Designing a minibinder against a Halorhodospira acetyltransferase

The target is a GCN5-related N-acetyltransferase from Halorhodospira, or possibly one domain of it. Its site combines strands bearing hydrophobic side chains and arginines with loops that carry several acidic residues.

Target sequence: MEYMQLRPTSPEDLDFVRAVESAPENAEFVEQWTLAEHQACLRASSCAHFILETGRPLRAVGYAILQDVDHPDGTVLLRRIAIAGKGRGYGRRAVRALVEYVFTELGGQRLWLSVLTRNRRALRLYRDLGFADDPQAPPTHGSRILLLERRAERQ

Starting binder, 77 residues: MSLYERMSISEKIAAKHLYYDLYGPKEFDGDKALERYATGGPTEEEKEARENRPSLYSQEELDEALEELQELFRRAA

Predicted complex (target, then binder):
Amino acid sequence: MEYMQLRPTSPEDLDFVRAVESAPENAEFVEQWTLAEHQACLRASSCAHFILETGRPLRAVGYAILQDVDHPDGTVLLRRIAIAGKGRGYGRRAVRALVEYVFTELGGQRLWLSVLTRNRRALRLYRDLGFADDPQAPPTHGSRILLLERRAERQ
Amino acid sequence: MSLYERMSISEKIAAKHLYYDLYGPKEFDGDKALERYATGGPTEEEKEARENRPSLYSQEELDEALEELQELFRRAA
Repeated sequence: MEYMQLRPTSPEDLDFVRAVESAPENAEFVEQWTLAEHQACLRASSCAHFILETGRPLRAVGYAILQDVDHPDGTVLLRRIAIAGKGRGYGRRAVRALVEYVFTELGGQRLWLSVLTRNRRALRLYRDLGFADDPQAPPTHGSRILLLERRAERQ
Repeated sequence: MSLYERMSISEKIAAKHLYYDLYGPKEFDGDKALERYATGGPTEEEKEARENRPSLYSQEELDEALEELQELFRRAA
């Protein structure tokens, strides 16, 4: 399987980040942040901002944001993921890489996200990767909170 | 032990989800979030800032979510 690299975002990447999030294929589903909001995330220890790279040579294919990466209860938020050039499997590979990072590098206990109910492609992708509704969660409006718990390893 | 700390993980996630929808990428503090919810939610300036960026939810949907979370907090108290 082709590897997806998570490279820490630098200030020089932010033009690319904002171009991806505002692209027509993403703008319907992805919250738009100001430049200042992205810059604040780059500075905050609780926020991890990544450029998603793959291929030979490596190419940027999107970006992702994790929040609460240092919270003591181990509950990490996948705040944002946006892909340039959808339909090529980049989203699935990126989410797998992020899950791996959260559970092995951060030592997180659970990863959660919010996805618009009309975003059928994302809902299917997350379900296929093991994310599930939280039956204890209160109702939401126009979105679903999905959760992936860390598995216990027996090896 | 504060009200926020007594909440379940699921309740904490829902509170944080609403906070980020209402206030944007501000740093989250659970006890302060509950205080803001109790005092009527976002200011007019905060609502205007949200209108100046793409929003996927109507104001009515956000108001309903805030009311439901306020009721959840009353039950937890």

All structures and outcomes here are computed rather than measured, so every verdict on binding is a prediction drawn from a modelled interface. Each step alters the parent, meaning the best design so far, and is compared with it. Substitutions are always in the binder.

Step 1. What does I13V/L56P do? Ile13, in the binder's first helix, rests against target Thr75, Trp112 and Ile145, while loop residue Leu56 touches target Leu116.

Result: The modelled interface deteriorates, and the parent stays. The variant cannot be placed reliably. Valine may underfill the hydrophobic patch, or proline may distort the loop.

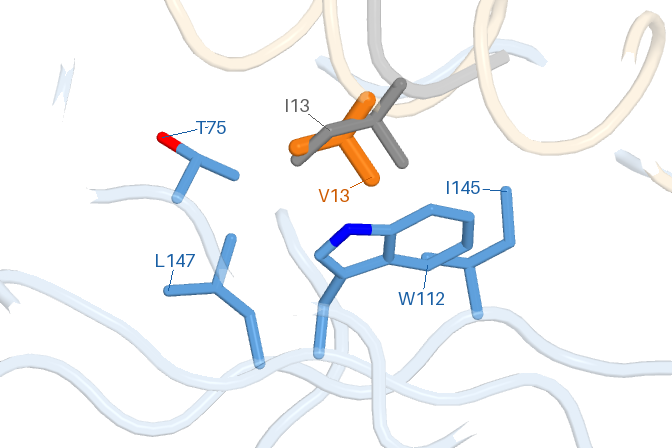
I13V near target Thr75, Trp112 and Ile145, with the old side chain gray, the new one orange and target residues blue. Dashes in these pictures mark polar contacts in a single prediction; the text follows the consensus of the predictions, so the two can differ.

Step 2. How does I13K fare, putting lysine where isoleucine meets target Thr75, Trp112 and Ile145?

Result: It scores far below the parent, has no dependable pose and is dropped. Burying a charge against this largely nonpolar surface is probably costly.

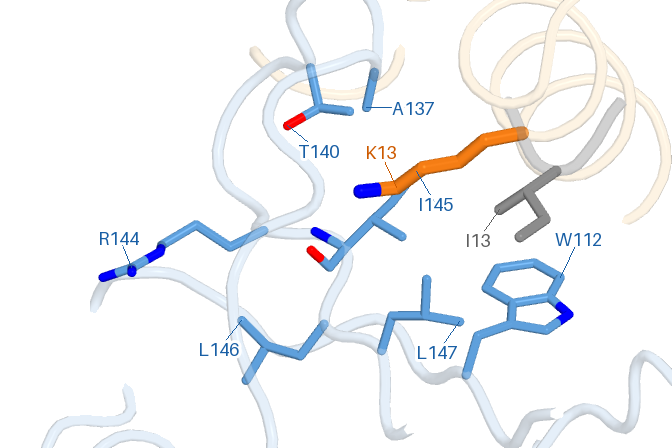
I13K laid onto the parent's pose, near target Trp112, Ile145 and Leu147.

Step 3. What about I13Y/P54D? It replaces the same isoleucine and a loop proline that touches target Gln32.

Result: The pair is predicted to be strongly deleterious and is not kept. The binder's placement becomes uncertain. Tyrosine may be too bulky, although the loop substitution could also contribute.

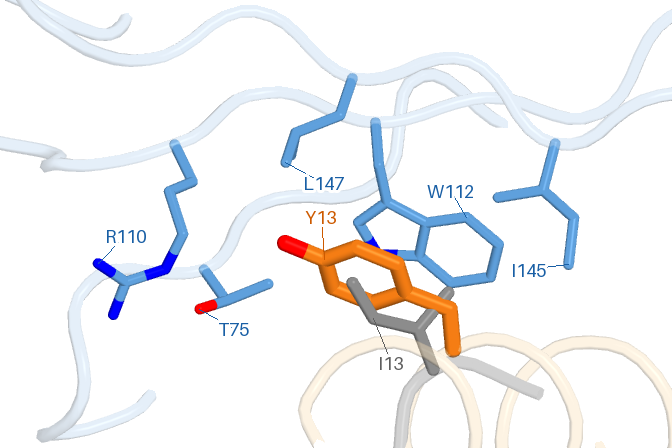
I13Y beside target Thr75, Arg110, Trp112 and Ile145.

Step 4. What follows from the charge reversal K16E? Lys16, in the first helix, lies against target Trp112 and forms a salt bridge with target Asp68.

Result: The variant scores below the parent and is set aside. It has no trustworthy pose, but repulsion between glutamate and target Asp68 is a plausible cause.

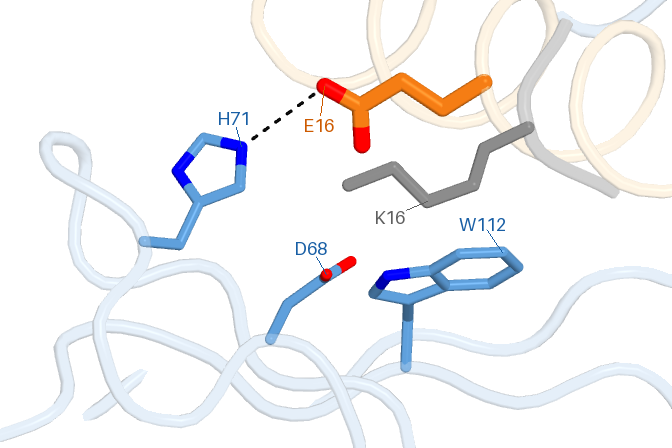
K16E beside target Asp68, His71 and Trp112.

Step 5. What is the effect of S10L/P54N? First-helix Ser10 hydrogen-bonds to target Asp134 and touches Gln136, while binder Pro54 meets target Gln32.

Result: The pair is predicted to be neutral and is not kept. Leu10 rests on target Asp134 and Gln136 without the hydrogen bond, and Asn54 only grazes the target. Binder Lys16 gains a salt bridge to target Asp73, and binder Tyr20 a hydrogen bond to target Asp68, perhaps offsetting the losses.

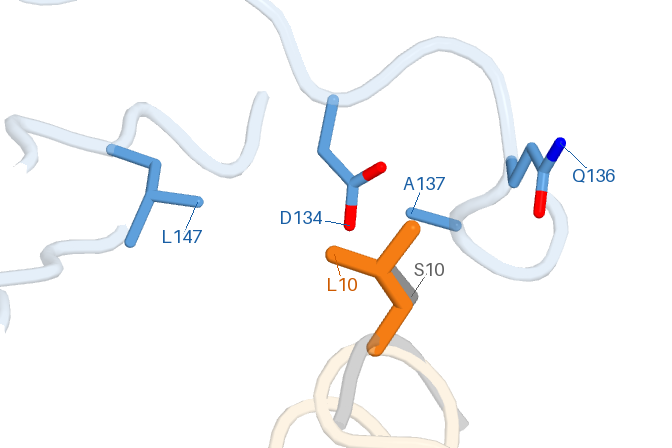
S10L beside target Asp134, Gln136 and Ala137.

Step 6. What happens with K16Q/E68K? Lys16 contacts target Asp68 and Trp112, whereas the binder's Glu68, in the fourth helix, only brushes target Pro139 and His141.

Result: The modelled interface deteriorates sharply, so the parent remains. No reliable pose emerges. Uncharged glutamine cannot preserve the salt bridge, which may matter, but the two substitutions' effects cannot be separated.

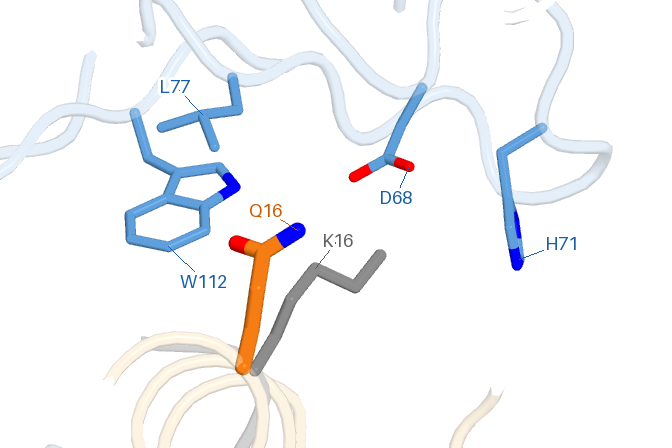
K16Q laid onto the parent's pose, near target Asp68, Leu77 and Trp112.

Step 7. Where does H17F/R53E lead? First-helix His17 sits against target Trp112 and Ile145 and hydrogen-bonds to Ser114. Arg53, in a binder loop, forms a salt bridge with target Glu31.

Result: This combination is predicted to be very harmful and is discarded. Its placement is unresolved. Phenylalanine cannot supply histidine's hydrogen bond, and glutamate could repel target Glu31, so either might be responsible.

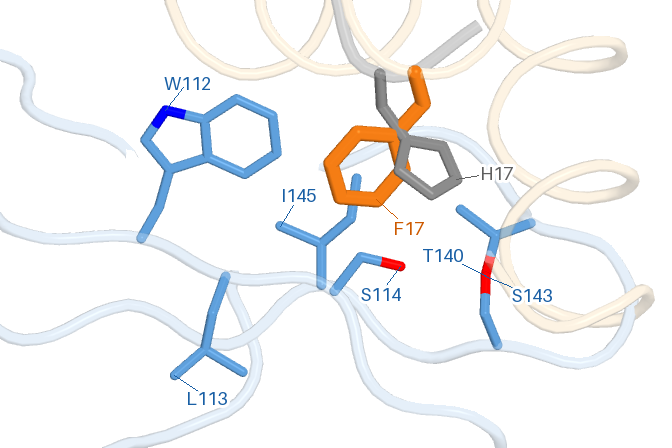
H17F laid onto the parent's pose, near target Trp112, Ser114, Ser143 and Ile145.

Step 8. How does E64I compare? Glu64, in the binder's fourth helix, leans on target His141.

Result: It scores about level with the parent, which stays. Ile64 makes no lasting target contact, while binder Lys16 and Tyr20 gain polar contacts. The original contact seems dispensable in this design.

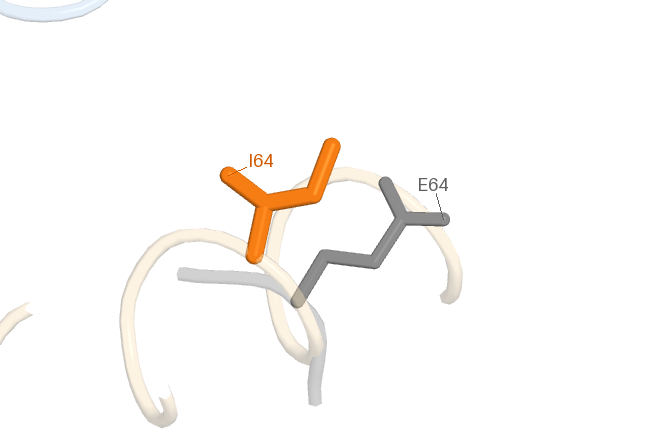
E64I with the parent laid onto the new pose and no target residue close enough to draw.

Step 9. What does K16H/D21Q do? Lys16 meets target Asp68 and Trp112, while Asp21, further along the first helix, has no consistent target partner.

Result: The modelled interface improves greatly, and this variant becomes the parent. His16 stays against target Trp112 without the salt bridge, and Gln21 hydrogen-bonds to the backbone of target His141. Binder Tyr20 leaves target Leu77 and gains hydrogen bonds to target Glu31 and Trp33. The helix may sit more favorably, though this step alone credits neither substitution.

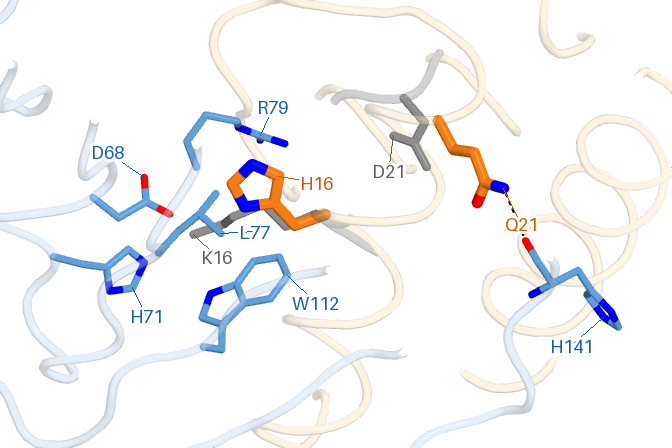
K16H/D21Q with target Asp68, Arg79, Trp112 and His141.

Step 10. How does Y57N/E64S fare? Loop residue Tyr57 now rests on target Leu116, Gly142 and Ser143, and binder Glu64 touches and hydrogen-bonds to target His141.

Result: Scoring far below the parent, the variant is dropped. It cannot be positioned with confidence. Since Glu64 was replaceable earlier, losing the tyrosine ring is the likelier cause, but that test used a different parent.

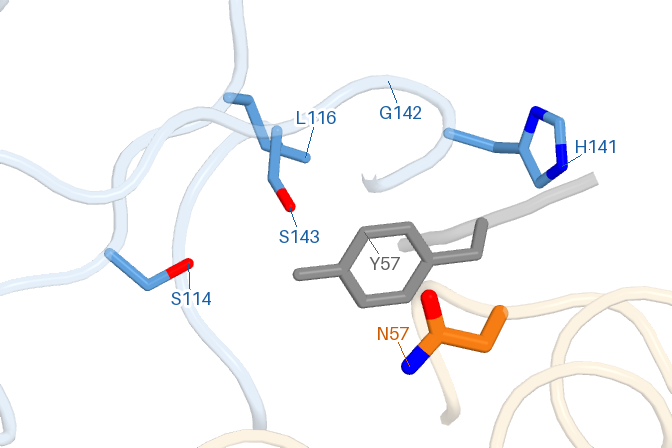
Y57N beside target Leu116, His141, Gly142 and Ser143.

Step 11. What about H16F/Y57L? His16 lies against target Trp112, and binder Tyr57 against target Leu116, Gly142 and Ser143.

Result: The pair is predicted to be strongly deleterious, leaving the parent in place. No convincing pose is found. Both replacements are hydrophobic, which suggests that shape or polar groups matter at one or both positions.

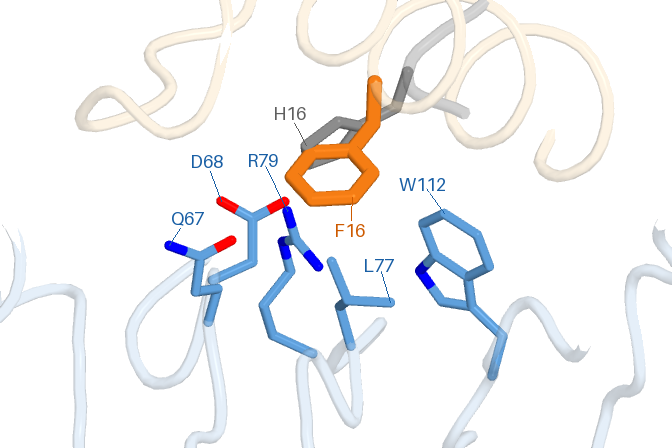
H16F near target Asp68, Leu77, Arg79 and Trp112.

Step 12. What happens with H16K alone? It restores lysine where histidine touches target Trp112, leaving binder Gln21 unchanged.

Result: The modelled interface deteriorates, so histidine stays. Lys16 forms salt bridges with target Asp68 and Asp73 and a hydrogen bond to the backbone of Thr75. However, binder His17 loses its hydrogen bond to target Ser143, and binder Tyr20 loses its contacts with target Glu31. This isolates a predicted benefit of His16, perhaps because lysine draws the helix away from those partners.

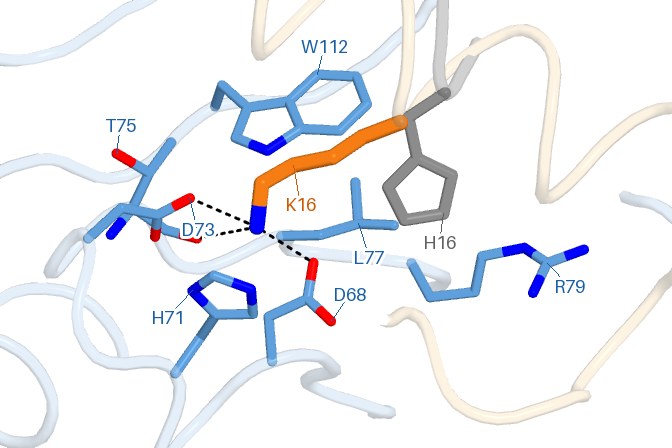
H16K near target Asp68, Asp73, Thr75 and Trp112.

Step 13. What is the effect of I9E? Ile9, in the first helix, sits against target Asp73 and Arg110.

Result: Glutamate is predicted to be very harmful and is not adopted. The pose is uncertain, but lost nonpolar contact and repulsion from target Asp73 may outweigh any attraction to Arg110.

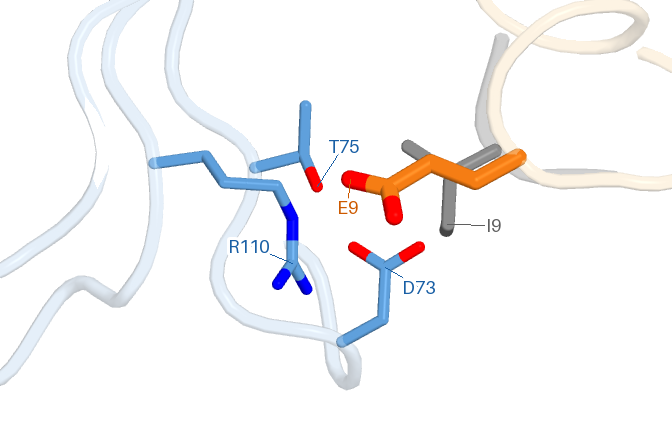
I9E beside target Asp73, Thr75 and Arg110.

Step 14. How does H16K/P25E compare? His16 contacts target Trp112, and Pro25, in a binder loop, rests on target Trp33 and Glu37.

Result: It scores below the parent, which is retained. Lys16 again pairs with target Asp68 and Asp73, while binder His17 and Tyr20 lose the same contacts as in step 12. Glu25 only skims target Gln67. Lysine alone could explain the decline, so the proline's importance is unclear.

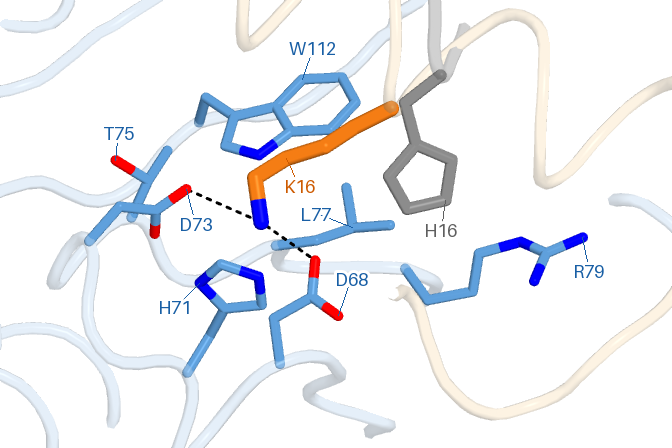
H16K, from H16K/P25E, near target Asp68, Asp73, Thr75 and Trp112.

Step 15. What follows from L3R? Leu3 lies in a loop near the binder's N-terminus and has no persistent contact with the target.

Result: The substitution is predicted to be beneficial and joins the parent. Arg3 has no stable target partner either, so the contacts do not explain the gain.

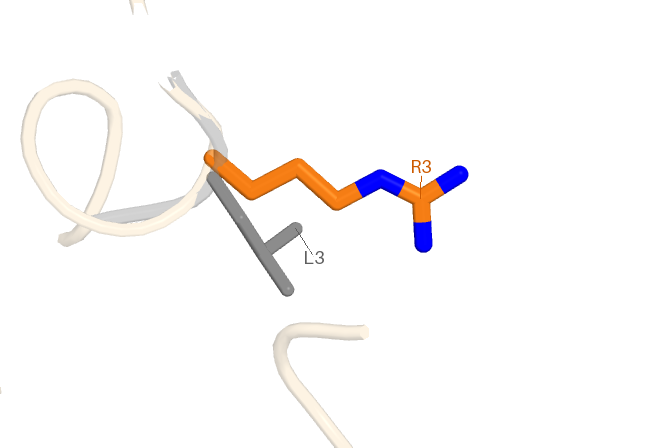
L3R, with no target residue close enough to draw.

Step 16. What does L18P/Y20M do? Both positions are in the first helix. Leu18 makes no regular target contact, while Tyr20 hydrogen-bonds to target Glu31, Trp33 and Arg80 and lies against Arg79.

Result: The modelled interface deteriorates severely, and the parent stays. The variant has no dependable placement. Proline may disrupt the helix, and methionine cannot reproduce tyrosine's hydrogen bonding, so either could account for the loss.

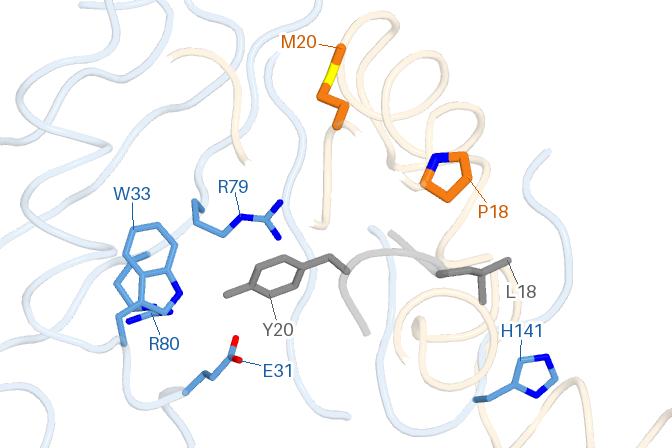
L18P/Y20M laid onto the parent's pose, near target Glu31, Trp33, Arg79 and Arg80.

The best design overall carries L3R/K16H/D21Q. It scores far above the starting binder, and its interface is predicted with confidence.

Final binder: MSRYERMSISEKIAAHHLYYQLYGPKEFDGDKALERYATGGPTEEEKEARENRPSLYSQEELDEALEELQELFRRAA

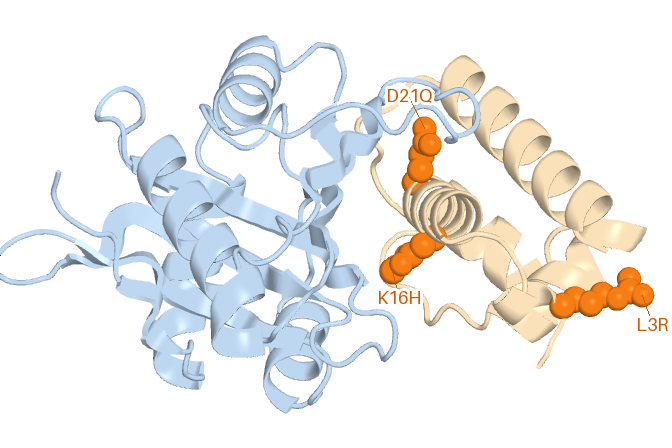
The final complex, with the target pale blue, the binder pale orange and the L3R/K16H/D21Q side chains as orange spheres.

For this target, the predictions favor a first helix with isoleucine at position 9, against target Arg110, and at position 13, against target Thr75, Trp112 and Ile145. Further along, they favor rings with polar groups: binder His16 at target Trp112 and Arg79, binder His17 at target Trp112, Ser114 and Ser143, and binder Tyr20 at target Glu31, Trp33 and Arg80. Binder Gln21 adds a hydrogen bond to the backbone of target His141.

Outside that helix, binder Arg53 pairs with target Glu31 and Glu37, and binder Leu56 and Tyr57 cover target Leu116. Evidence for binder positions 17, 20, 21, 53, 56 and 57 is less certain because they changed only in pairs. Positions 10, 54 and 64 appear more tolerant, and arginine is favored at position 3 without an evident contact.

The predictions argue against charge at binder positions 9 and 13, and against glutamate or lysine at 16, despite lysine's salt bridges. More tentatively, they discourage resizing Ile13, removing the tyrosines at 20 and 57, or putting proline inside the first helix.